Editing a minibinder against a Spo0A C-terminal domain-containing protein

The target is the sporulation initiation factor Spo0A C-terminal domain-containing protein from Erysipelotrichales.

Target sequence: MMDTLTKELYEEVTNLLHDMGTPAHIKGHYYLSSAILEVYDHPELLKNMMNGLYATIAEAYDTTPSCVERSIRNAVEATLDRGDVDFLYSVFRNTISKNKGKPTNREFIMMVVDVLRVRHM

Starting binder, the first template: SEERREKLKAILRKAKAEIEENKPSFAELGKKAEKLRRDAEEAAEDVDRIDEMSAEELKKLLSRMYSLLLRAYDAGHEAERERERRRRGGGRR

All structures and outcomes here are computed predictions, and none has been checked by experiment.

Q: The binder's R92 sits in a loop with no lasting target contact. What does R92G do?

A: The edit is predicted to be neutral, so the template stays. G92 makes no lasting contact either, which probably explains the indifference.

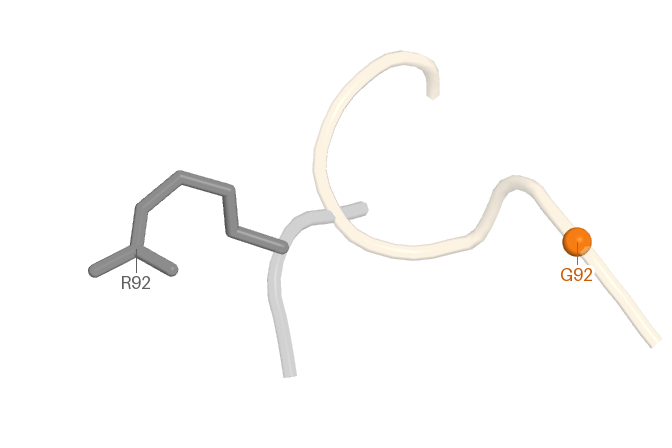
R92G, with the old side chain gray and the new residue orange; target residues, blue in close-ups, are too distant to appear. Each close-up shows one of several predicted models, with close polar atoms joined by dashes; the description keeps to bonds found in a majority of the models.

Q: Y66, in binder helix 3, lies against the target's M110, V113, D114 and R117. How does Y66V fare?

A: Predicted binding is much weaker, and no reliable bound arrangement emerges. Valine is probably too short to cover the surface beneath the ring.

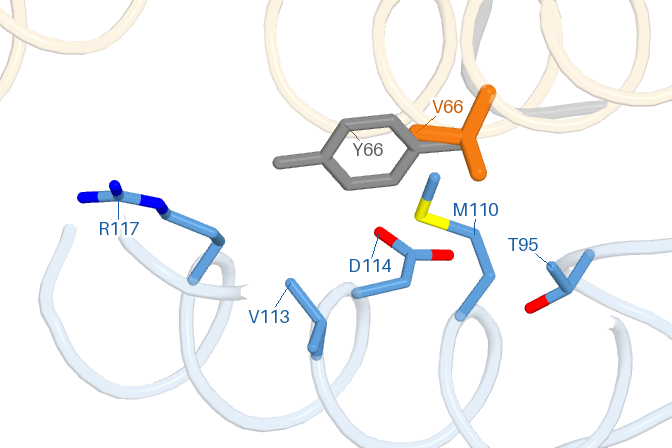
Y66V on the template's pose, with target T95, M110, V113, D114 and R117.

Q: On the same helix, S63 hydrogen-bonds to target D114. What follows from S63A?

A: The modelled interaction gets weaker, and the binder's placement becomes uncertain. The likely cause is the loss of the hydroxyl that made the bond.

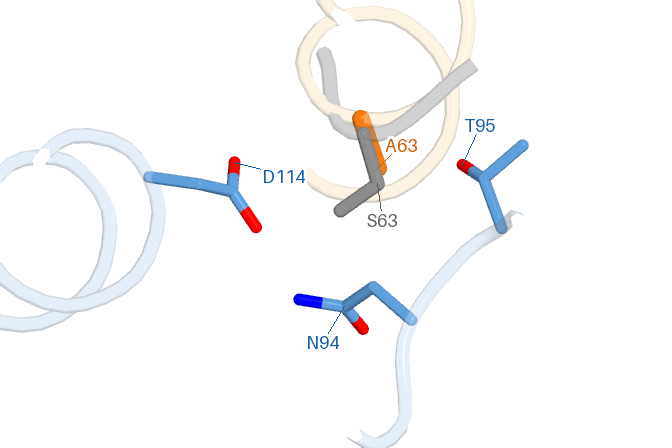
S63A beside target N94, T95 and D114.

Q: K59, also in helix 3, rests on target V118 and M121. Does K59R change anything?

A: It is predicted to be deleterious, leaving no trustworthy pose. The charge is preserved, so arginine's broader tip may fit less well beside these nonpolar residues.

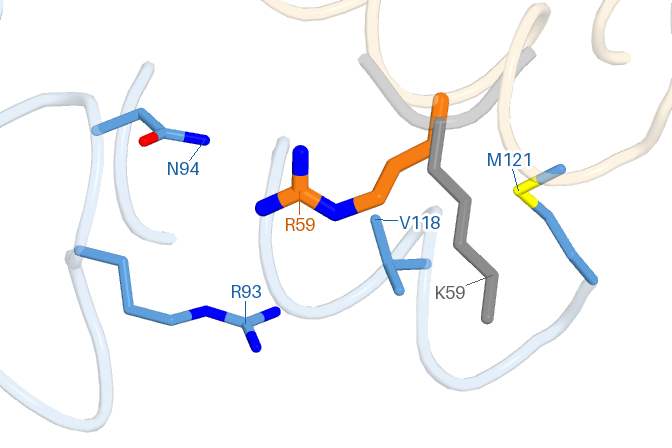
K59R with target R93, N94, V118 and M121.

Q: L70 in helix 3 touches target L46, R106, E107 and M110, and its backbone hydrogen-bonds to R106. What about L70A?

A: Predicted binding is far weaker, and the binder cannot be placed with confidence. Alanine presumably leaves a gap where leucine joined several target side chains.

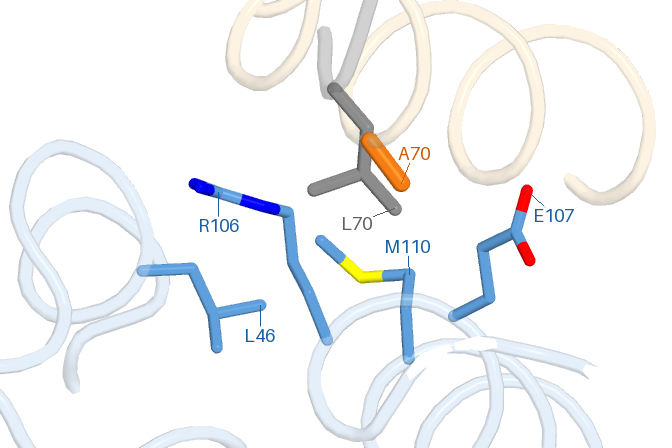
L70A among target L46, R106, E107 and M110.

Q: This round returns to binder S63, the hydrogen-bond partner of target D114. What does S63T do?

A: The modelled interaction gets much weaker, with no dependable pose to inspect. Threonine keeps a hydroxyl, but its extra methyl may crowd the site or turn that hydroxyl away.

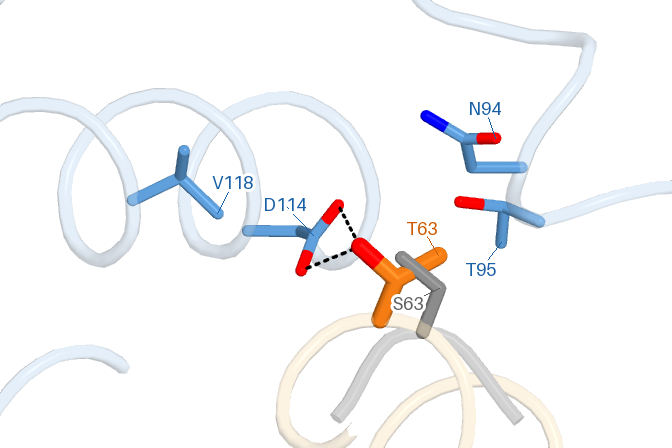
S63T near target N94, T95, D114 and V118.

Q: Further along helix 3, H77 touches target N48 and hydrogen-bonds to the backbone of target K47. How does H77D compare?

A: Predicted binding is much stronger, and this variant becomes the template. D77 trades the old contacts for a salt bridge to target R106. That charge pairing seems to outweigh some lost packing and a closer approach between the like charges of binder D74 and target E107.

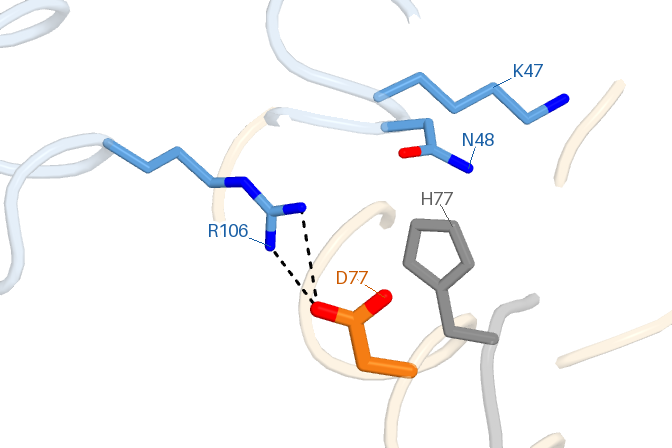
H77D with target K47, N48 and R106.

Q: E18, in binder helix 1, only grazes target E44 and K47. What comes of E18L?

A: The edit is predicted to be highly beneficial and joins H77D in the template. L18 settles against target P43 and E44, and binder K14 also reaches P43. Leucine probably helps by covering the nonpolar proline ring and removing a negative charge near E44.

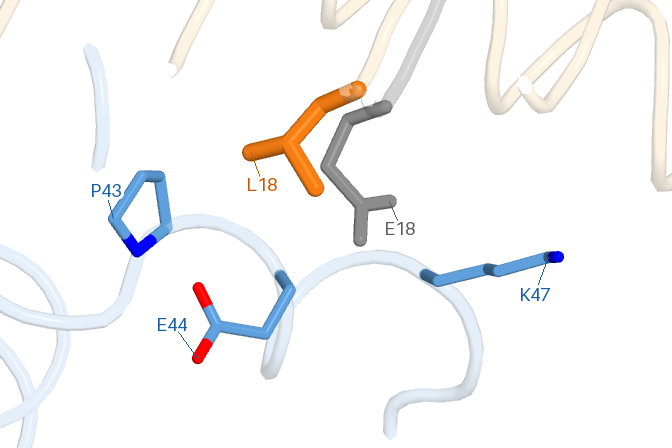
E18L facing target P43, E44 and K47.

Q: Y73 in helix 3 leans on target L46 and K47. What is the effect of Y73I?

A: Predicted binding becomes far weaker, and no convincing complex forms. A shorter, branched side chain probably cannot match tyrosine's reach.

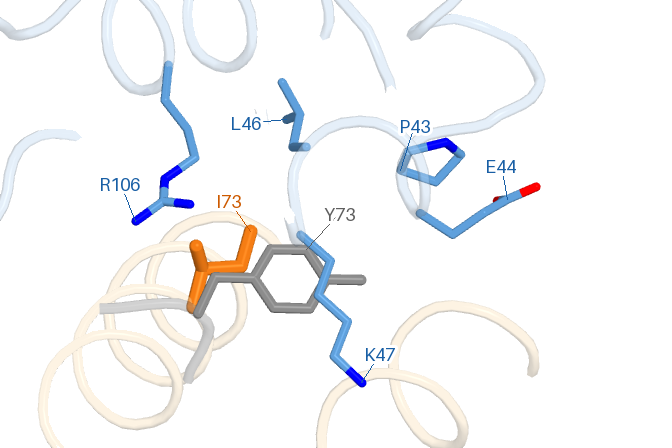
Y73I on the template's pose, with target P43, E44, L46, K47 and R106.

Q: Binder S63 still hydrogen-bonds to target D114. What happens with S63E?

A: The modelled interaction gets weaker. E63 puts a negative charge beside D114, probably exchanging the bond for repulsion. All three replacements suggest a need for a small, unbranched hydrogen-bond donor.

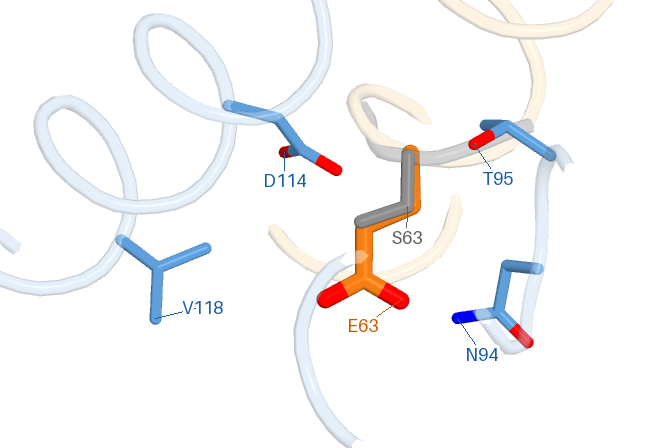
S63E alongside target N94, T95, D114 and V118.

Q: With binder Y73 resting on target L46 and K47, how does Y73F turn out?

A: It is predicted to be strongly deleterious. Yet F73 keeps both contacts and adds target R106, so the contacts do not explain the result. The hydroxyl, which isoleucine also lacks, may matter.

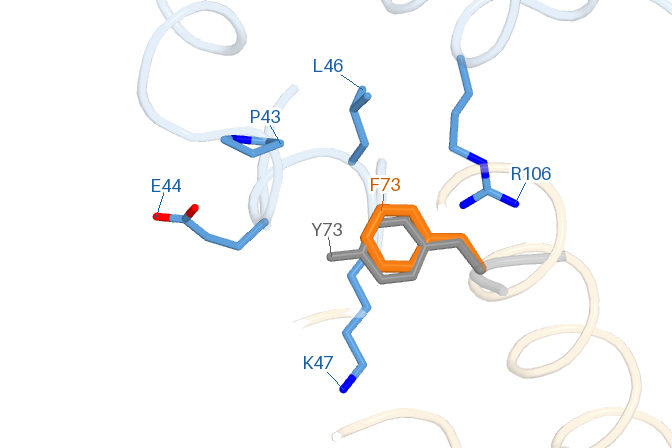
Y73F with target P43, E44, L46, K47 and R106.

Q: N22 in helix 1 just brushes target K47. What does N22D bring?

A: Predicted binding is about the same, and the edit is not kept. D22 forms a salt bridge with K47, while binder K14 loses touch with target P43. The new pair may be too exposed to water to add much.

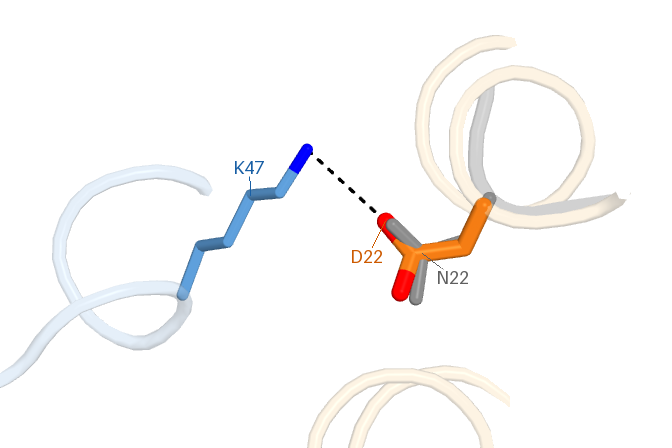
N22D next to target K47.

Q: The template's L18 sits against target P43 and E44. What results from L18P?

A: The modelled interaction gets far weaker, and the binding position is unresolved. Proline lacks a backbone amide hydrogen and probably distorts helix 1, besides removing leucine's packing.

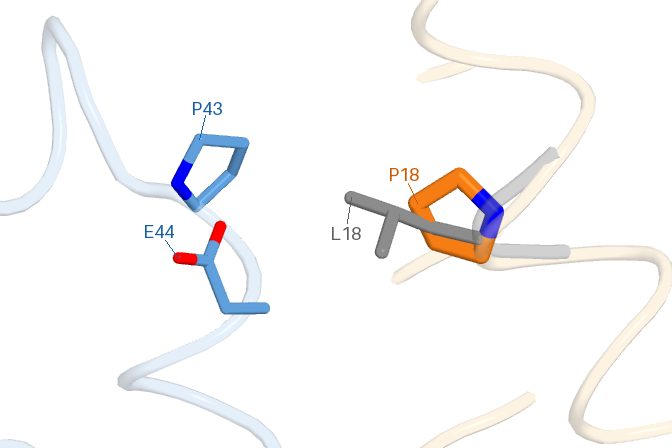
L18P opposite target P43 and E44.

Q: L8, early in helix 1, contacts target M121. How does L8F do?

A: Predicted binding is stronger, so the template takes on this edit. F8 touches target R117 as well as M121, and binder L58 now meets M121 too. The larger ring plausibly fills this edge of the interface better.

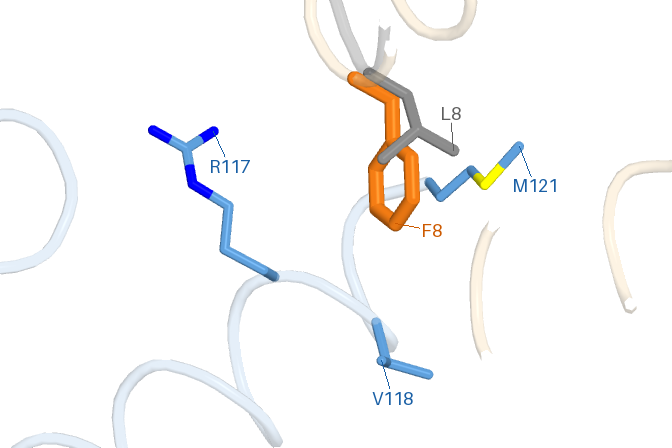
L8F with target R117, V118 and M121.

Q: Binder N22 has only a glancing contact with target K47. What about N22M?

A: The edit is predicted to be neutral and is left out. M22 lies along K47, but neither packing nor charge pairing seems to count for much here.

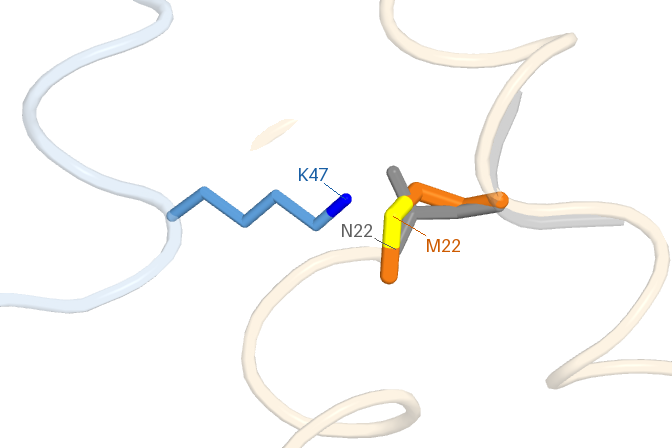
N22M beside target K47.

Q: D74 in helix 3 forms a salt bridge with target R106 and sits near the like charge of target E107. What does D74Q do?

A: The modelled interaction is essentially unchanged, so D74 stays. Q74 hydrogen-bonds to E107, and binder K14 loses contact with target P43. The new bond and relief from repulsion may offset the lost salt bridge.

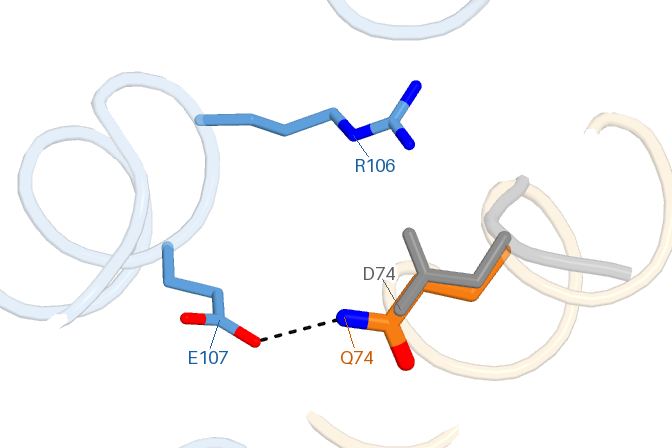
D74Q with target R106 and E107.

The best design overall carries L8F+E18L+H77D, and its predicted binding is much stronger than that of the starting binder.

Final sequence: SEERREKFKAILRKAKALIEENKPSFAELGKKAEKLRRDAEEAAEDVDRIDEMSAEELKKLLSRMYSLLLRAYDAGDEAERERERRRRGGGRR

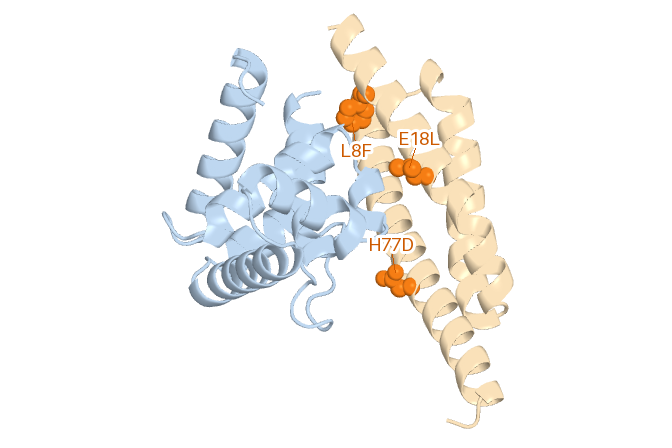
The final complex, with the target pale blue, the binder pale orange and the side chains from L8F+E18L+H77D as orange spheres.

The predictions favor a binder whose helix 3 provides bulky side chains: Y66 across target M110, V113, D114 and R117, L70 against target R106, E107 and M110, and Y73 on target L46 and K47. They also prefer the small donor S63 facing target D114, lysine over arginine at binder position 59, and an acidic D77 paired with target R106.

On helix 1, they favor hydrophobic cover, with F8 on target R117 and M121 and L18 on target P43 and E44. Binder positions 22, 74 and 92 tolerate the edits tried without a clear gain. In the binder, the predictions argue against shrinking Y66 or L70, replacing S63, putting proline at position 18, or assuming that a close relative, such as phenylalanine for Y73, will serve equally well.